Changes to a nanobody against a Streptosporangiales regulatory protein

The target was a regulatory protein from Streptosporangiales: MRNIPVDLSALSFTVAGEPEPKIVDRATGEIKKDAEGRDLYTIPLLPKPNDDRRNPVIVVTFPAETFPTIPEGVQVRPVGLSAFFWQMNGRSGLGFRAEAIVPAAVKAA

The starting nanobody, numbered sequentially along its chain, was: QVQLVESGGGLVQAGGSLRLSCAASGFTFSYNAMGWYRQAPGKQRELVAAIFGDGKTIYGDSVKGRFTISRGNAKNTVYLQMNSLSVEDTAVYYCARIRNAWYDNLLSGGNNYWGQGTQVTVSS

The two are predicted to dock like this:
């Protein structure tokens, strides 16, 4: 199992920076695509409540067909948030992915 | 080319139920977010429900608990089960392929692909 669902029922997030395209090649500006061919973007989100100070901002990858315009400082909730482990060149880490980034007032059913 | 064809609209008494269907073609259905929006006369179009490629759903506040969105990936069809209908649910209902599910773009439906709509009329 590569992806671990994340339960967000107690959390909201503050947008901590502008969305950015996930670039695979700086020389060409090529945007990384998921397996379905959708362009991927990243957004830094600050969870609330969160007492862990070592890395309080998470970077969430999500698909979009046009460049996302999400204001810094607004409250959002990722839909379908999952975590995945990656390993490369002897290093490892935790990545985050969501299907959508919606206003925090919108609740999942 | 993207095509979305709604069916199942009509006249129903308050308290009743309807099930809308939307047949989709011209894109890979299973990954794409799909939604139902509605527009009553003189009002802005509003999100009713959305369903994402992973099966997660969201609902507008006025329909939560009464309406259920679902998808049949084998049939390239999205459904809206509408229960406990009231006169305030009277509107043209539109199927949409949602292109951008970020922030308030999802709620407004900007840049969606749209069906032609199906009328739902709830009488008291």
């Amino acid at each position: 199992m590569r992806n671990i669902p994340v339960d967000l029922s107690a959390l909201s997030f503050t947008v901590a920076g502008e969305p950015e395209p996930k670039i695979v090649d700086r020389a060409t500006g090529e945007i990384k695509k998921d397996a379905e061919g959708r362009d991927l973007y990243t957004i830094p989100l600050l969870p609330k409540p969160n007492d862990d100070r070592r890395n309080p901002v998470i970077v969430v990858t999500f698909p979009a067909e046009t460049f996302p315009t999400i204001p810094e400082g607004v409250q959002v909730r990722p839909v379908g948030l999952s975590a995945f482990f990656w390993q490369m060149n002897g290093r490892s880490g935790l990545g985050f992915r969501a299907e959508a980034i919606v206003p925090a007032a919108v609740k999942a059913a | 080319q993207v095509q979305l064809v709604e069916s199942g609209g009509g006249l129903v008494q308050a308290g009743g139920s309807l099930r809308l269907s939307c047949a989709a073609s011209g894109f890979t259905f299973s990954y794409n977010a799909m939604g139902w929006y509605r527009q009553a006369p003189g009002k802005q179009r509003e999100l009713v429900a959305a369903i994402f490629g992973d099966g997660k759903t969201i609902y507008g506040d006025s329909v939560k608990g009464r309406f259920t969105i679902s998808r049949g990936n084998a049939k390239n069809t999205v459904y809206l089960q509408m229960n406990s209908l009231s006169v305030e649910d009277t509107a043209v209902y539109y199927c949409a392929r949602i292109r951008n599910a970020w922030y308030d773009n999802l709620l407004s439906g900007g840049n969606n692909y749209w069906g032609q709509g199906t009328q739902v009329t709830v009488s008291s």

Nothing was measured in a lab; every structure and effect here was a computed prediction.

The first mutant carried Y103→L in the nanobody's CDR3 loop, and its predicted effect was negative. Tyrosine had rested against target I70, P71, V74, V76 and P103, while its backbone hydrogen-bonded to that of target I101. With leucine, the nanobody could not be placed reliably. Leucine is also hydrophobic, but probably covered too little of this broad nonpolar patch.

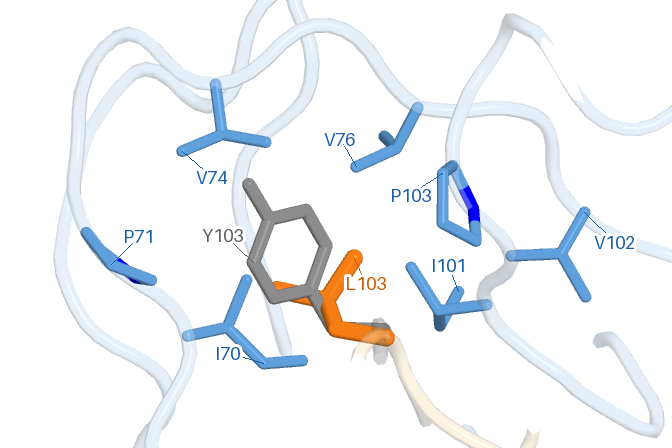
Y103→L near target I70, P71, V74, V76 and P103, with the old side chain gray, the new one orange and target residues blue. Each close-up shows one of several predicted models, with close polar atoms joined by dashes; only those that persist from model to model count as bonds in the text.

Y103→W, again made in the starting design, also had a negative predicted effect. Tryptophan kept an aromatic ring, yet no dependable binding arrangement emerged. Its larger ring may have been harder to seat on tyrosine's patch in this design, though there were no trustworthy new contacts to check that against.

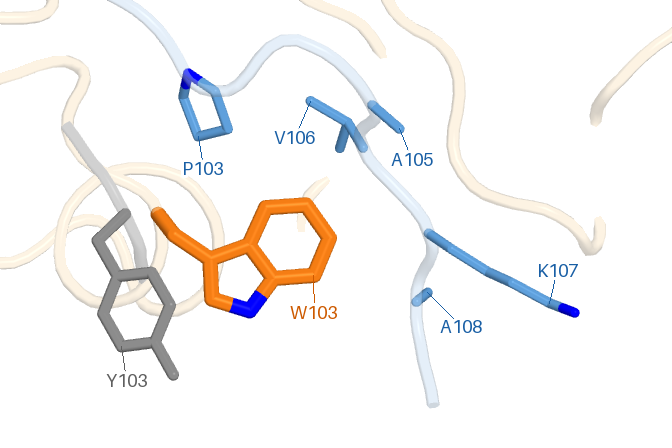
Y103→W, with the old binder laid onto the new pose, near target P103, V106 and K107.

The next mutant combined Y59→H in CDR2 with L106→R in CDR3, and the predicted effect was negative. Binder Y59 had lain against target A109, while binder L106 only grazed target V102. Afterwards the complex was uncertain. Both changes put more polar groups near nonpolar target residues, but neither could be blamed individually.

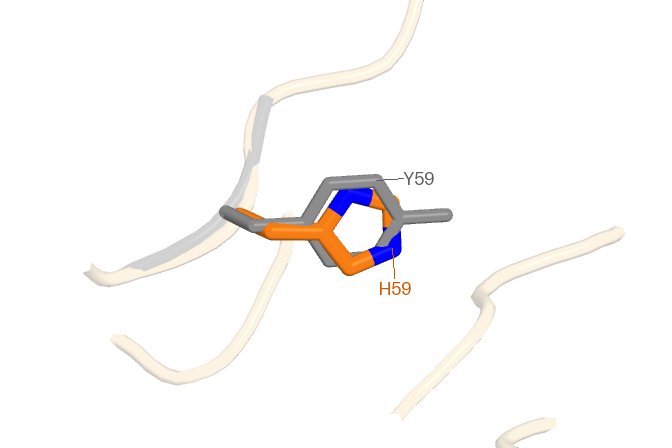
Y59→H, with the old binder laid onto the new pose and no target residue close enough to draw.

For Y59→M alone, the predicted effect was neutral. Methionine lost the contact with target A109 and found no stable replacement, while neighbouring binder I58 gained packing against target V102. The loss and gain may have balanced, suggesting that the ring at position 59 was dispensable. The change was not kept.

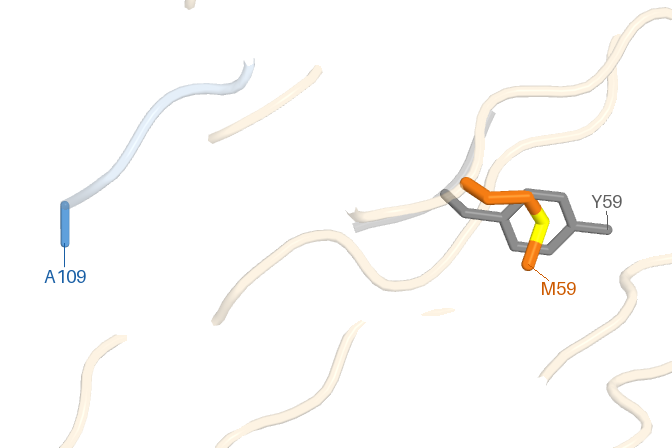
Y59→M beside target A109.

Y31→F in CDR1 and F52→W in CDR2 together had a negative predicted effect. Binder Y31 had touched target E36 and hydrogen-bonded through its backbone to target R38, and binder F52 had sat against target V79, E99 and A100. The mutant's placement was unreliable, and the lost hydroxyl could not be separated from the enlarged ring as the cause. The starting design remained the running best.

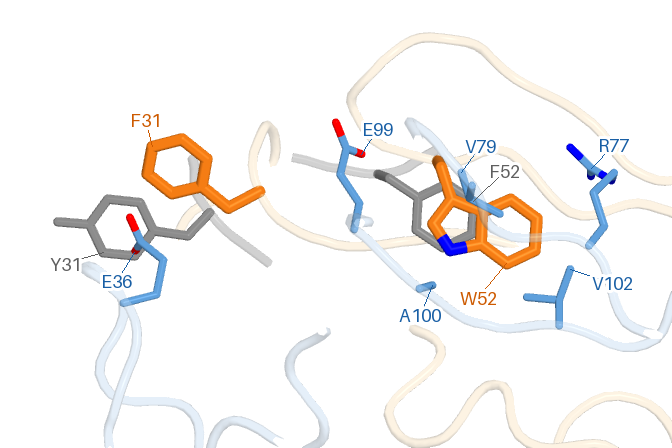
Y31→F and F52→W near target E36, V79, E99 and A100.

With G53→R in CDR2, the predicted effect was positive. Glycine had scarcely reached target E99, whereas arginine formed salt bridges with target E36 and E99. Pairing with two carboxylates apparently outweighed both the nearby positive charges of target R38 and R97 and the loss of binder F52's packing on target E99. This mutant became the running best.

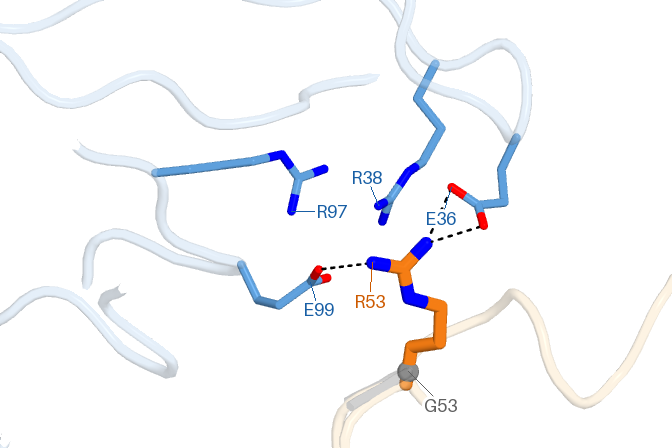
G53→R among target E36, R38, R97 and E99.

On that background, W102→Y in CDR3 gave a negative predicted effect. Tryptophan had spanned target F62, P68, T69 and I70. Tyrosine kept target P68 and I70, added target A64 and hydrogen-bonded to target T66, but lost the other two contacts. The new bond seemingly did not make up for losing tryptophan's broad ring surface.

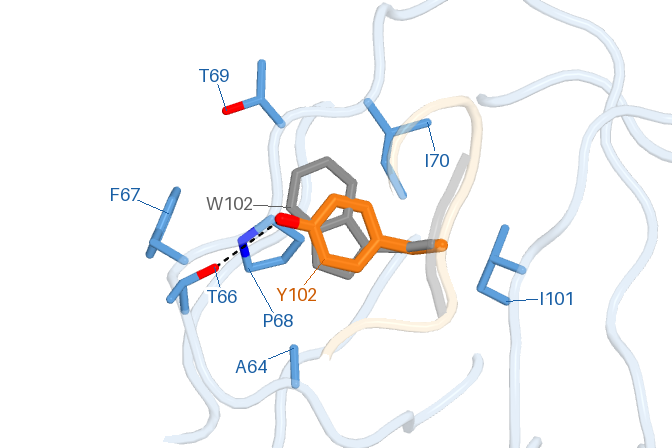
W102→Y near target A64, T66, P68, T69 and I70.

The predicted effect of D54→N in CDR2 was negative. Asparagine has nearly the shape of aspartate without its charge, which might seem helpful near a glutamate. Both residues, however, only brushed target G80 and E99, and the contacts did not explain the decline.

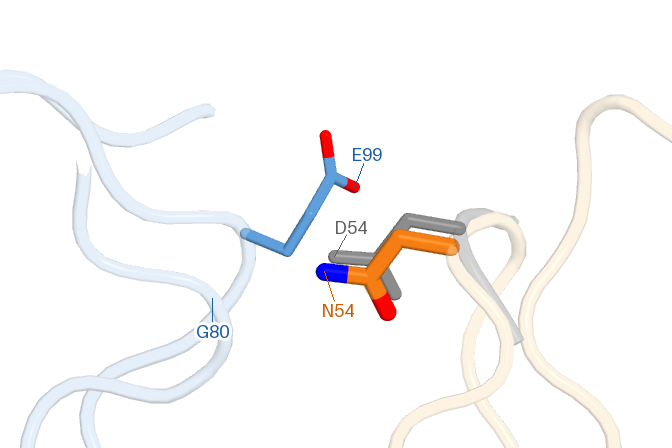
D54→N beside target G80 and E99.

L107→Y in CDR3 had a strongly negative predicted effect. Leucine had made a nonpolar contact with target P103, and the tyrosine mutant had no convincing position on the target. A longer, more rigid side chain with a polar tip may have fitted poorly beside this proline.

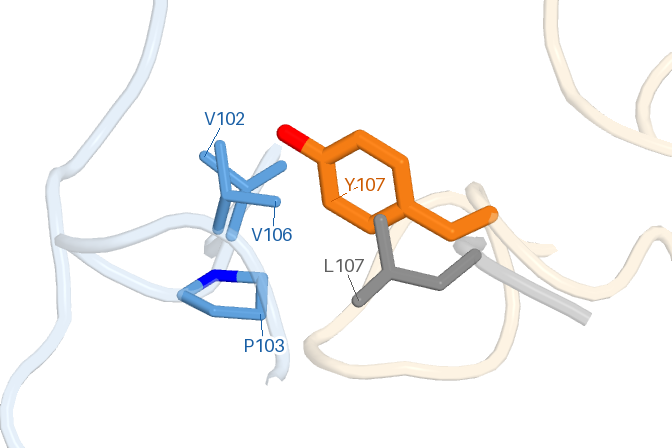
L107→Y near target V102, P103 and V106.

For A101→Q, also in CDR3, the predicted effect was again strongly negative. Alanine had nestled against target A100, with a hydrogen bond joining its backbone to that of target I101. The glutamine mutant gave no reliable complex. Backbone pairing draws two chains close together, so there was probably little room for a long polar side chain.

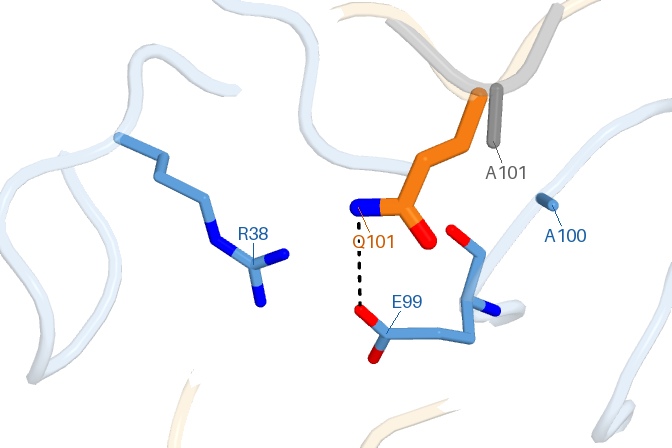
A101→Q near target R38, E99 and A100.

Y103→W was then tried with binder R53 present, and the predicted effect was neutral. Tryptophan reproduced tyrosine's contacts with target I70, P71, V74, V76 and P103 and kept the backbone bond, while binder F52 regained packing on target E99. The patch could therefore accommodate the larger ring, perhaps because the arginine now steadied the complex. The running best kept tyrosine.

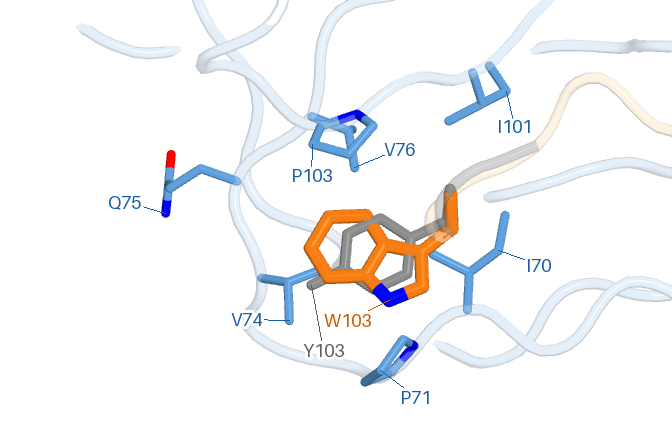
Y103→W among target I70, P71, V74, V76, I101 and P103.

D54→S produced a positive predicted effect. Where aspartate had hardly touched the target, serine hydrogen-bonded to target E99 through both its side chain and its backbone. Binder R53 exchanged its salt bridge to that glutamate for a backbone hydrogen bond. Since asparagine had also removed the charge without helping, serine's small size and hydroxyl were the likelier advantages. S54 joined R53 in the running best.

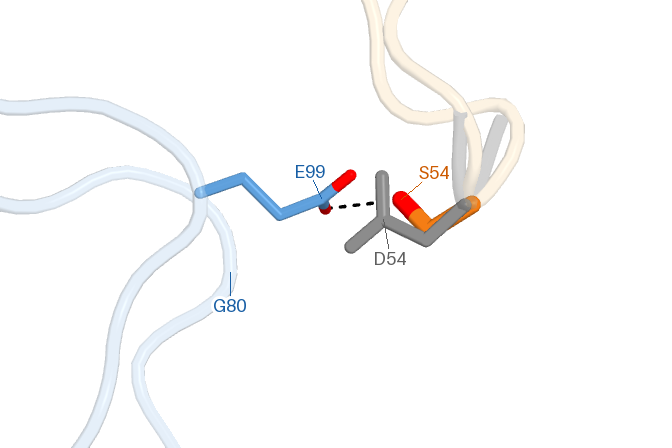
D54→S beside target G80 and E99.

Next came N100→D in CDR3, whose predicted effect was positive. Aspartate preserved the hydrogen bonds to the backbone of target E65 and T66 and to the latter's side chain, and extended its packing from target E65 to T66. A carboxylate is a good acceptor for backbone amides and hydroxyls, which may have suited this loop. The change was carried forward even though binder R97 lost its salt bridge to target E65, and binder A101 and W102 lost packing on target A100 and F62, respectively.

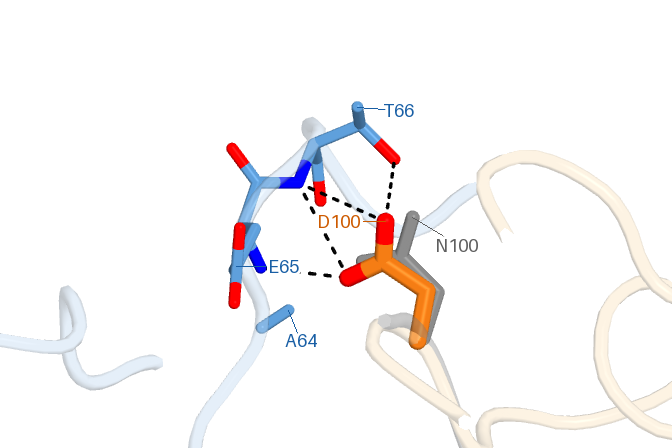
N100→D near target A64, E65 and T66.

Repeated in this running best, L107→Y had a negative predicted effect. Tyrosine lay against target P103 as leucine had, but the backbone bond between binder A101 and target I101 disappeared. Binder I58 gained contact with target V102, and binder R97 recovered its salt bridge to target E65. The bulkier ring may have shifted CDR3 enough to disturb its backbone pairing.

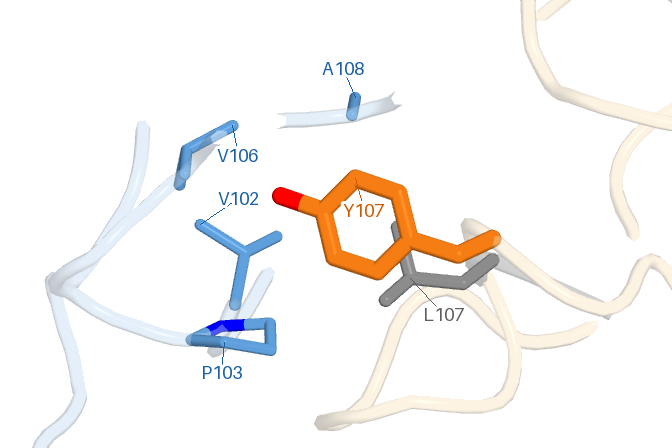
L107→Y near target V102, P103, V106 and A108.

Y31→T in CDR1 was paired with D104→R in CDR3, for a positive predicted effect. Threonine maintained the contact with target E36, and arginine, like the aspartate before it, only skimmed target P103. Elsewhere, binder W102 gained packing on target F67. These contacts offered no clear explanation, and neither change could take the credit alone. Both entered the running best.

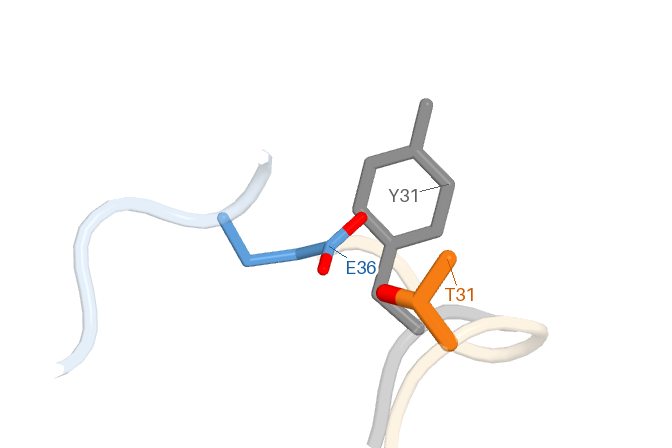
Y31→T beside target E36.

With Y103→N, the predicted effect was strongly negative. Asparagine retained the backbone bond to target I101 but lost all of tyrosine's packing on target I70, P71, V74, V76 and P103. Binder F52 also left target E99, while binder R97 regained its salt bridge to target E65. Backbone pairing was apparently not enough when a small polar side chain left the hydrophobic patch uncovered.

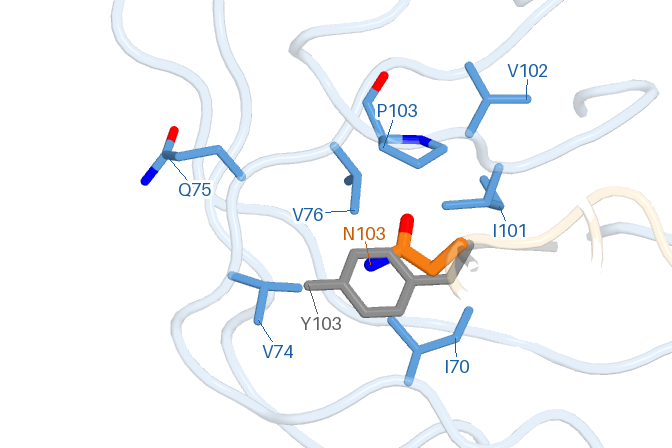
Y103→N near target I70, V74, V76, I101 and P103.

The predicted effect of W102→L was strongly negative as well. In the running best, tryptophan lay along target F67, P68, T69 and I70; with leucine, the nanobody's placement became uncertain. Hydrophobic character alone seemed insufficient, probably because a short branched side chain could not span that loop.

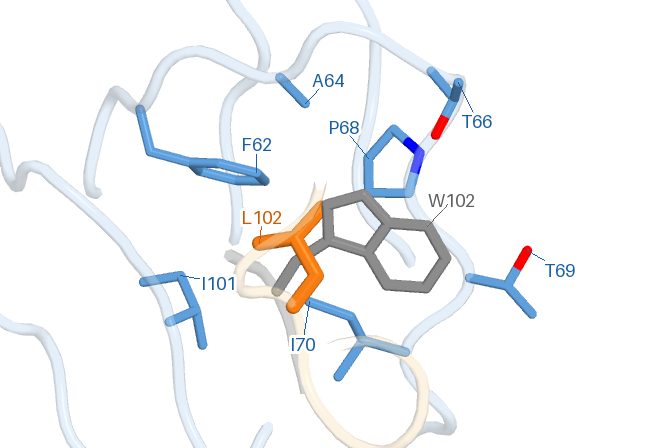
W102→L near target F62, P68, T69 and I70.

W102→Y, revisited in the same running best, had a strongly negative predicted effect. Tyrosine touched target F62, A64, P68 and I70 and hydrogen-bonded to target T66 and the backbone of target F67, but lost the packing on target F67 and T69. Binder R97 and A101 regained their contacts with target E65 and A100, respectively. The contacts did not account for so large a drop, though every substitution here pointed to a preference for tryptophan's shape.

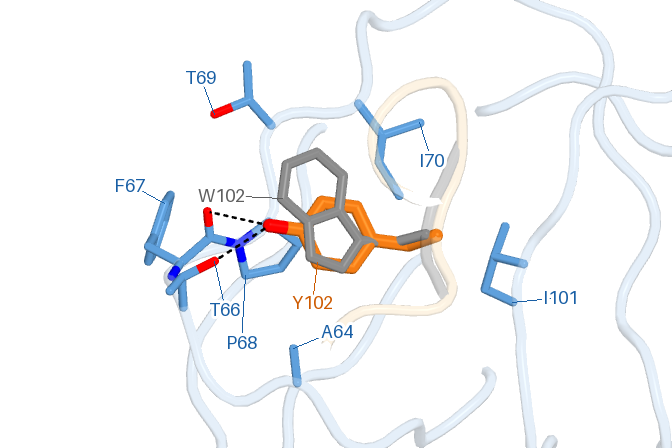
W102→Y near target A64, T66, F67, P68 and I70.

The overall best design carried Y31→T, G53→R, D54→S, N100→D and D104→R. Relative to the start, their combined predicted effect was strongly positive, and the interface was modelled with confidence.

Its sequence was: QVQLVESGGGLVQAGGSLRLSCAASGFTFSTNAMGWYRQAPGKQRELVAAIFRSGKTIYGDSVKGRFTISRGNAKNTVYLQMNSLSVEDTAVYYCARIRDAWYRNLLSGGNNYWGQGTQVTVSS

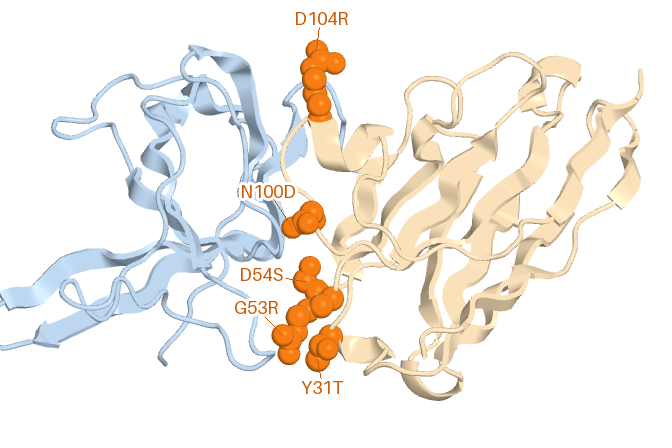
The whole final complex, with the target pale blue, the binder pale orange and the side chains that differ from the start as orange spheres.

Against this target, the predictions favored a CDR3 built around two large aromatic residues: tryptophan at binder position 102, along target F67 to I70, and tyrosine at 103, on the hydrophobic patch around target V74 and V76. Tryptophan matched that tyrosine in only one of two backgrounds. Binder A101 and Y103 paired their backbones with target I101, and the preferred neighbours were aspartate at binder position 100, facing target E65 and T66, and leucine at 107, against target P103.

In CDR2, the predictions favored partners for the target's acidic residues: arginine at binder position 53 for target E36, and serine at 54 for target E99. Binder position 59 tolerated methionine, while T31 and R104 were supported only as a pair. The changes to avoid in the binder were smaller side chains at 102 or 103, bulkier ones such as glutamine at 101 or tyrosine at 107, and asparagine at 54.